Client: The target is an acyl carrier protein from Streptomyces.

Target sequence: MTTAQPPAHDHPTPQTRETTEAPMTVTQWENELRLLFAEVLGMPDVDADDSFFDLGGHSLLASKLTRRVQEAFGVKVPVRRIYQVPTPATLAAYLHAA

Starting binder sequence: DEEEEIDIEELLNEEYGSDAKFLLDFVRQFREKFGATVKIKRKDGNFTLYLKTKDGKLIVINAPEDKFFDPVDELFNEFYEKYEEEQ

The predicted pose of the binder on its target:
Amino acid sequence: MTTAQPPAHDHPTPQTRETTEAPMTVTQWENELRLLFAEVLGMPDVDADDSFFDLGGHSLLASKLTRRVQEAFGVKVPVRRIYQVPTPATLAAYLHAA
Amino acid sequence: DEEEEIDIEELLNEEYGSDAKFLLDFVRQFREKFGATVKIKRKDGNFTLYLKTKDGKLIVINAPEDKFFDPVDELFNEFYEKYEEEQ
Repeated sequence: MTTAQPPAHDHPTPQTRETTEAPMTVTQWENELRLLFAEVLGMPDVDADDSFFDLGGHSLLASKLTRRVQEAFGVKVPVRRIYQVPTPATLAAYLHAA
Repeated sequence: DEEEEIDIEELLNEEYGSDAKFLLDFVRQFREKFGATVKIKRKDGNFTLYLKTKDGKLIVINAPEDKFFDPVDELFNEFYEKYEEEQ
């Protein structure tokens, strides 16, 4: 009885790990974030490349924004992250890669 | 040997640019909205925040530079929640 190189050589059996739903695309994130930016900033519309802070945002409003993101999508984003990725497009890319 | 109080604007010229902007807004909001005194010092790769509220409560956050900003963010969120509830 010899133990060869193994059965572990094989792929793992069906792993699973996945969600059965399609994840949000970057564009879907971007569209949702434009809506949240507009809501938090009190504006009728926000472009994907508009900076939160150029439109009058500040740390209290950024805290409101991150709370809205958590409520809507279940994702916690630190307020300081908004300073790194301050547009709907850049925040969408960050959230998509998370 | 001594901790040196940092100039947050100088952090903008280092790899901390967005975090420095966050800290400037943090300090401004705490001073303006809560009447707090805020100092941030740097020593040996650590940052230390000293925050004294108007009521005299002292809060200290000490952490390595690469781990400092998460607890500062959490502190801000806690005060924001209290601020919102009192409005």

Consultant: Every structure and binding outcome here is a prediction from modelling, not a measurement.

Client: The first trial is D73N, in the binder's third helix. The starting design has no reliable pose, so D73 has no known partners. How would this change engagement with the target?

Consultant: It weakens predicted engagement. The mutation removes a negative charge, but the pose remains uncertain, so contacts cannot explain the loss.

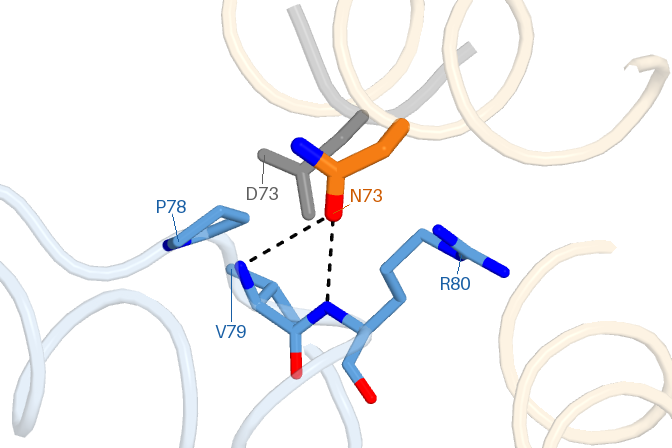
Binder mutation D73N near target P78, V79 and R80, with the old side chain gray, the new one orange and target residues blue. Each close-up shows one of several predicted models, with close polar atoms joined by dashes; the text follows the consensus of the predictions, so the two can differ.

Client: What happens to affinity with Y80Q, in the same helix, where the tyrosine's contacts are equally uncertain?

Consultant: Predicted affinity falls. Glutamine gives up a broad aromatic surface, though with no dependable pose I cannot say whether that is the cause.

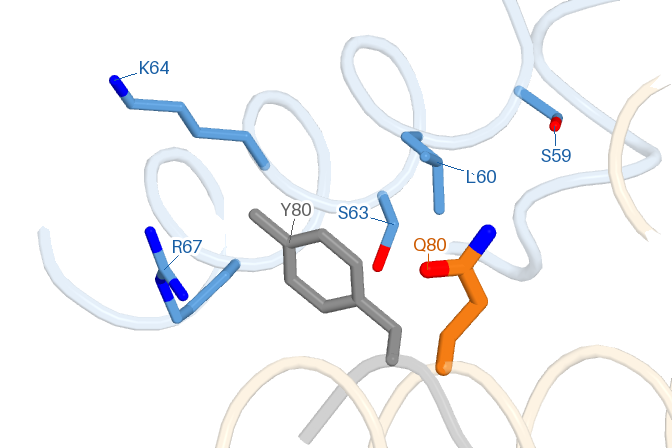
Y80Q near target L60, S63 and K64.

Client: Say whether F69N hurts or helps. That third-helix phenylalanine has no established partner either.

Consultant: It hurts predicted binding. A hydrophobic ring becomes a small amide, and the binder still finds no convincing position.

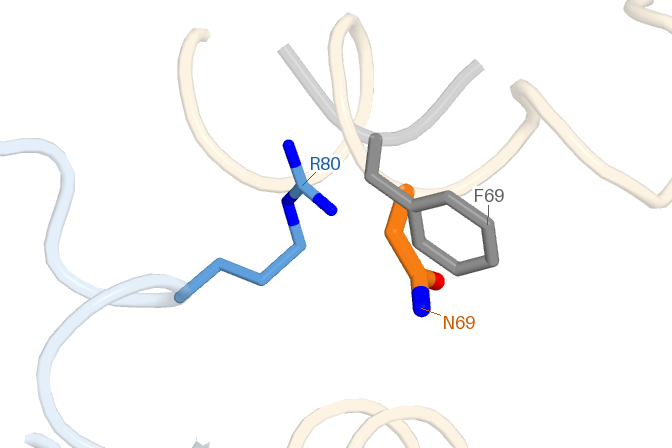
F69N near target R80.

Client: Could F22D and K33L in the second helix, with F76S in the third, cost some grip? None of the old residues has reliable contacts.

Consultant: Yes, the modelled grip loosens. The pose stays unresolved, and no single mutation can take the blame.

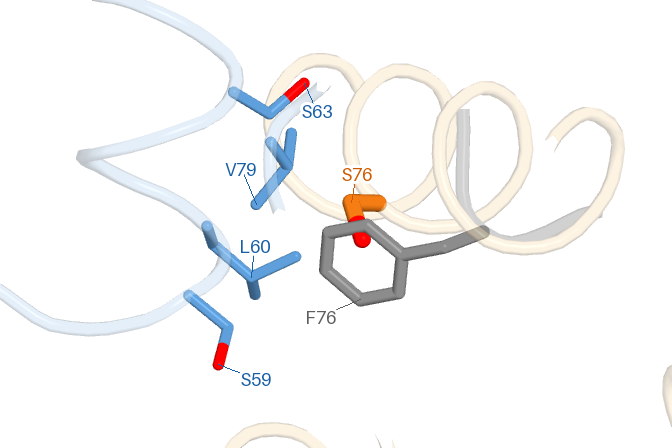
F76S near target S59, L60, S63 and V79.

Client: Is F76K alone, replacing that same unplaced ring, a weaker or stronger partner?

Consultant: Weaker, the predictions suggest. The long, charged lysine yields no trustworthy pose, so the starting design remains the incumbent.

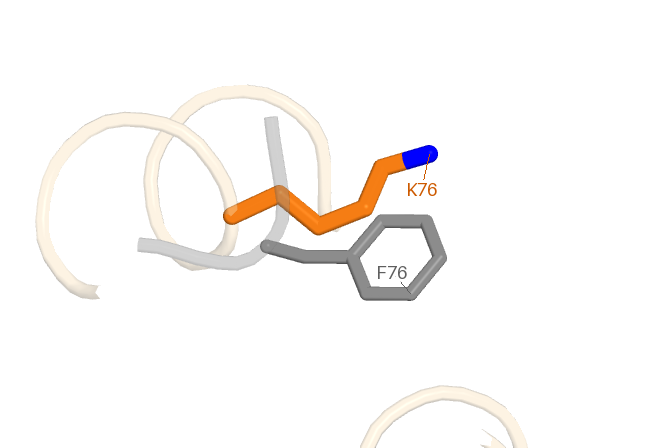
F76K, with the old binder laid onto the new pose and no target residue close enough to draw.

Client: How would D19P in the second helix, with D73S and N77H in the third, change engagement? Their original contacts are also unknown.

Consultant: They weaken predicted engagement, again without a clear pose. Proline can disturb a helix, but its effect is not separated from the others.

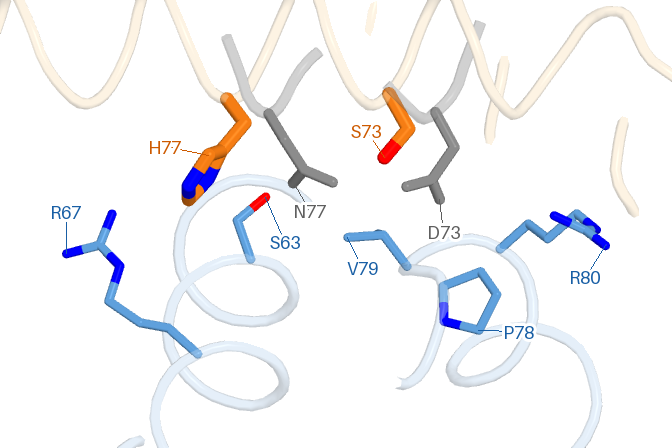
D73S and N77H near target S63, R67, P78, V79 and R80.

Client: What happens to affinity when F76, still without known partners, is replaced through F76N?

Consultant: Predicted affinity rises sharply, and a confident pose appears. Binder N76 rests against target S59, hydrogen bonding to its backbone and to the side chains of target S59 and S63. A compact amide can both donate and accept hydrogen bonds, which probably suits this polar spot better than phenylalanine or lysine. Serine came only with other mutations, so it is harder to judge. This variant becomes the incumbent.

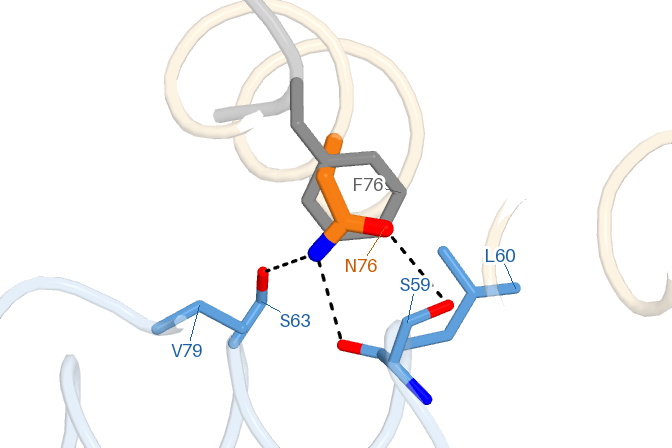
F76N near target S59, L60, S63 and V79.

Client: Say whether E2N, D19S and K21L together hurt or help. Binder E2 is in a loop with no steady contact, while D19 forms a salt bridge with target R80 and K21 lies against target Y83.

Consultant: Neither, as predicted binding hardly moves. N2 makes no lasting contact, and S19 and L21 only graze the old partners. Elsewhere, binder D25 gains a hydrogen bond to the target's S59 backbone, and binder D73 and E74 form salt bridges with target R80 and K76, respectively. These gains may offset the losses. The incumbent stays.

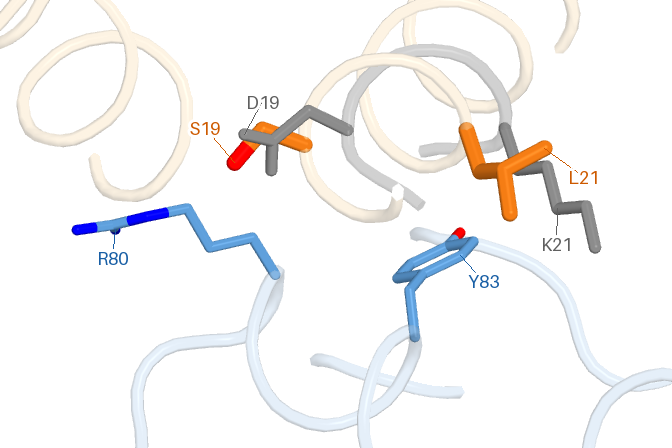
K21L and D19S near target R80 and Y83.

Client: Could N13G cost some grip? N13 sits in the binder's first helix, with no steady hold on the target.

Consultant: No, the predicted grip tightens. G13 has no steady contact either, so the interface does not explain it. Glycine might ease the local backbone geometry, but that is conjecture. N13G joins F76N in the incumbent.

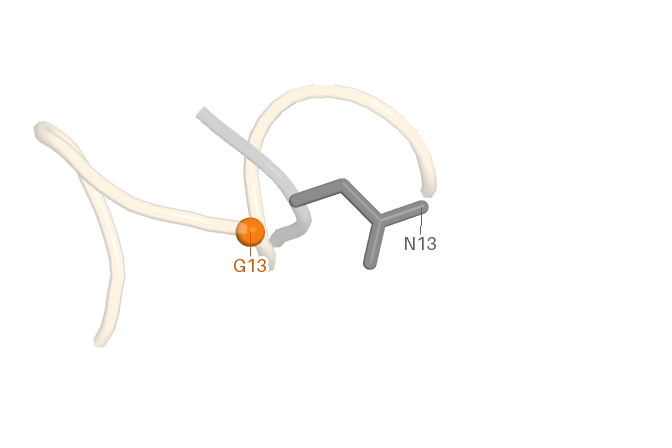
N13G, with no target residue close enough to draw.

Client: Binder K33, in the second helix, leans on target L60. Is K33R a weaker or stronger partner?

Consultant: Apparently neither, in the model. Arginine keeps that packing and adds a hydrogen bond to target H58. The bond may be worth little because water competes for the same groups. The mutation is set aside.

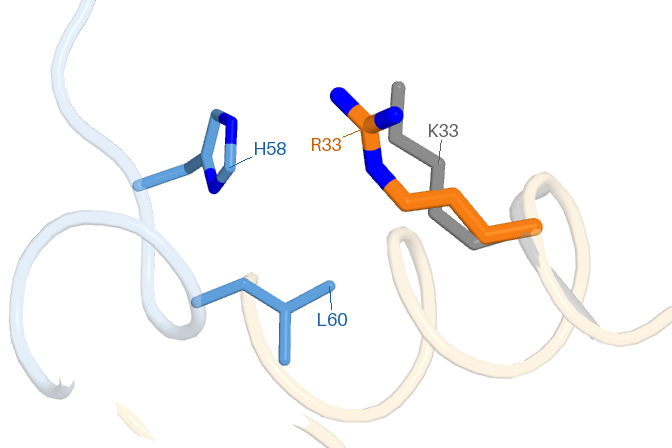
K33R near target H58 and L60.

Client: How would S18A change engagement? This second-helix serine sits against target Y83 and Q84.

Consultant: It leaves predicted engagement about unchanged. Alanine touches both residues too, suggesting that the hydroxyl is dispensable, although binder D73 loses its packing against target R80. The incumbent keeps serine.

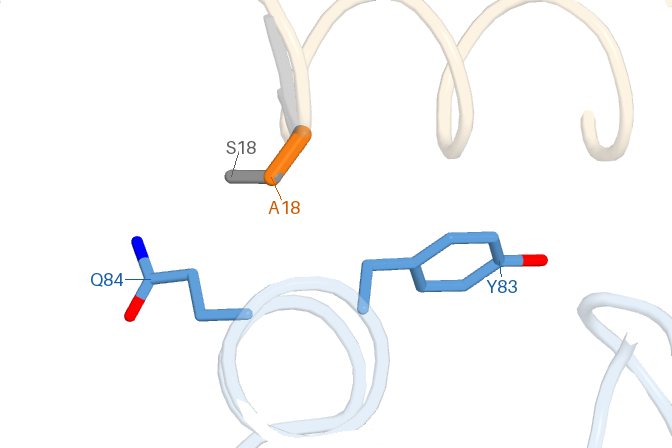
S18A near target Y83 and Q84.

Client: What happens to affinity with K33R, D44G and D66E together? K33 touches target L60, and the two aspartates lie in binder loops without steady target contacts.

Consultant: Predicted affinity falls steeply, and the pose becomes unreliable. K33R alone is tolerated, so suspicion falls on the loop mutations or the combination. They might disturb the binder's fold, but the contacts offer no explanation.

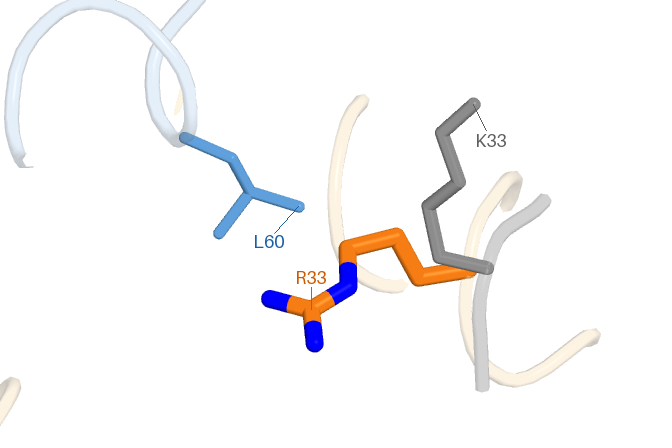
K33R near target L60, with the variant laid onto the earlier design's pose.

Client: Say whether K21I, F26A and K33R, all in the second helix, hurt or help. In the incumbent, K21 packs against target F53 and Y83, F26 brushes target S59, and K33 meets target L60.

Consultant: They help predicted binding. I21 keeps only Y83, A26 still skims S59, and R33 now packs against and hydrogen bonds to target H58. Binder D25 gains a hydrogen bond to the target's S59 backbone, while binder F22 loses its packing on S59 and binder D73 its packing on target R80.

Removing the bulky ring may let the helix settle differently, but no mutation earns individual credit, and K33R alone makes little difference. All three enter the incumbent.

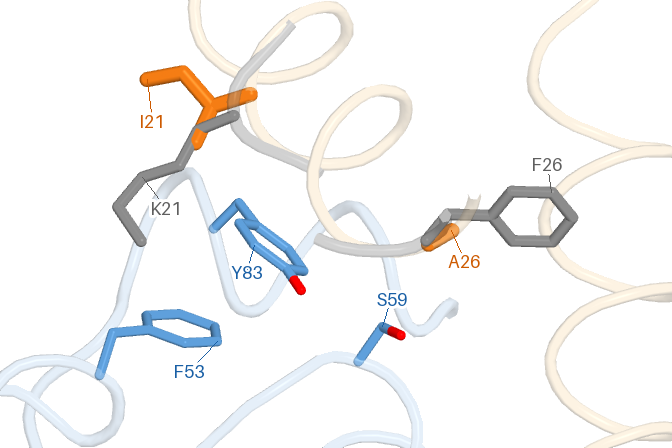
K21I and F26A near target F53, S59 and Y83.

Client: Could D25V, A26S and F79W cost some grip? Binder D25 packs against target H58 and Y83, and hydrogen bonds to that tyrosine and the target's S59 backbone. A26 barely reaches S59, and binder F79, in the third helix, grazes target L60.

Consultant: Yes, the predicted grip loosens greatly, and no convincing pose survives. Valine's side chain cannot make the aspartate's hydrogen bonds, which is a plausible cause. Tryptophan could also crowd its neighbours, and serine's effect is not isolated. The incumbent stands.

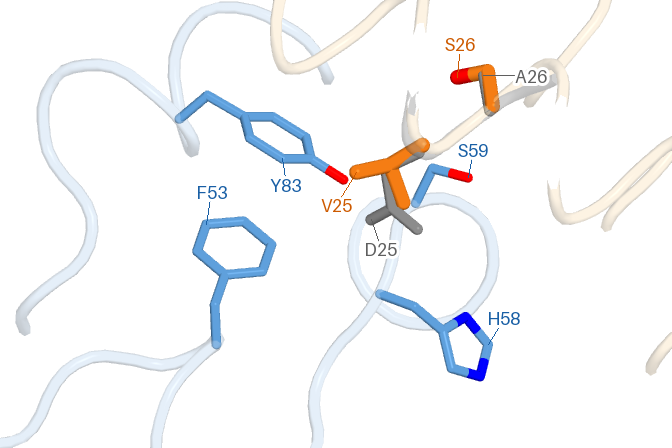
D25V and A26S near target F53, H58, S59 and Y83.

Client: Is D66E alone a weaker or stronger partner? That loop aspartate has no persistent target contact.

Consultant: Neither, by prediction. Glutamate keeps the charge and likewise holds nothing, and it is not adopted. This points toward D44G in the earlier collapse, although that mutation is never isolated and the incumbent has since changed.

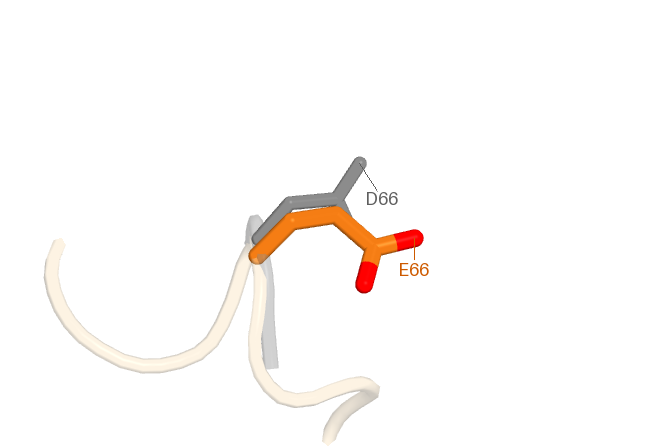
D66E, with no target residue close enough to draw.

Client: How would F79V change engagement, given the ring's faint contact with target L60?

Consultant: It leaves modelled engagement much the same. Binder V79 and R33 now pack against L60, while binder F34 loses that contact. The leucine seems simply to exchange one set of greasy surfaces for another. The incumbent keeps phenylalanine.

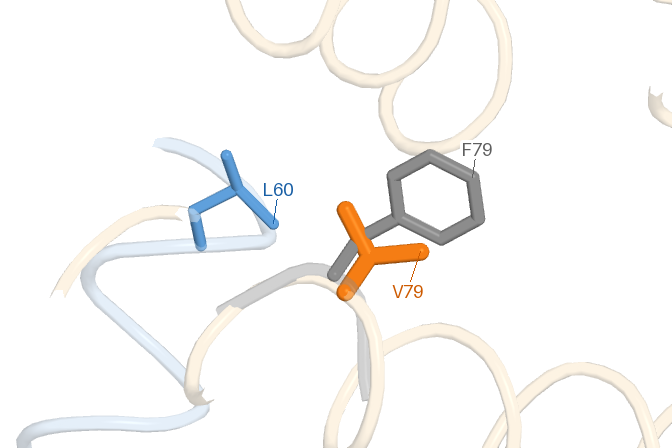
F79V near target L60.

Client: What happens to affinity with E2S? The glutamate, near the binder's N-terminus, has no steady target contact.

Consultant: Predicted affinity holds steady. Serine finds no lasting partner either, so this position probably matters little to the interface. The incumbent is unchanged.

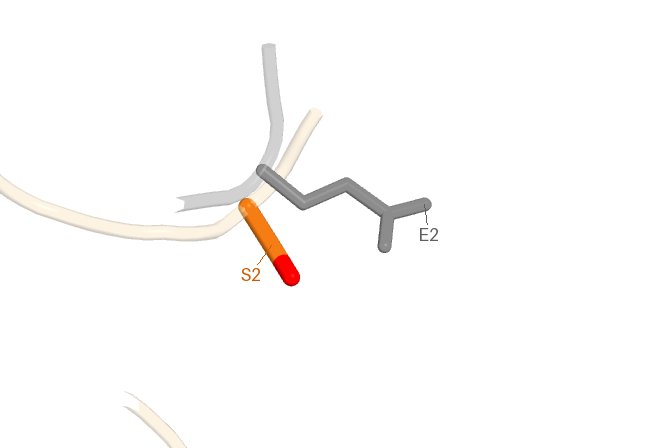
E2S, with no target residue close enough to draw.

Client: Which design is best overall?

Consultant: The one carrying N13G, K21I, F26A, K33R and F76N. It has a confident modelled interface and is predicted to bind far better than the start.

Final sequence: DEEEEIDIEELLGEEYGSDAIFLLDAVRQFRERFGATVKIKRKDGNFTLYLKTKDGKLIVINAPEDKFFDPVDELNNEFYEKYEEEQ

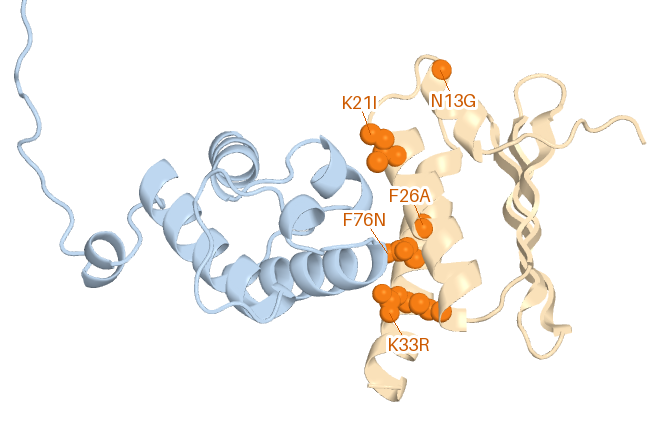
The final complex, with the target pale blue, the binder pale orange and side chains that differ from the start as orange spheres.

Client: What does this target want from a binder?

Consultant: The predictions favor short hydrogen-bonding side chains around target S59 and S63. Asparagine at binder position 76 has the clearest support, with binder N77 also bonding to S63 and binder D25 linking the S59 backbone and target Y83.

Around that polar centre, they favor nonpolar packing, though this rests mainly on the final model's contacts. Binder I21 and F22 cover target Y83, beside a small residue at position 18. Binder F34, Y80 and Y83 gather around target L60, while binder Q29 and R33 meet target H58.

Target R80 draws acidic partners, forming salt bridges with binder D19 and D70, though the D19 bridge appears replaceable. Binder F69 packs against that arginine, and binder D73 hydrogen bonds to the backbone of target V79 and R80.

The predictions also favor keeping glycine at binder position 13 and the I21, A26 and R33 combination. They argue against phenylalanine or lysine at 76 and, less firmly, against trading the rings at 69 and 80 or the aspartate at 73 for amides. D25V and D44G deserve caution too, although each appears only alongside other mutations.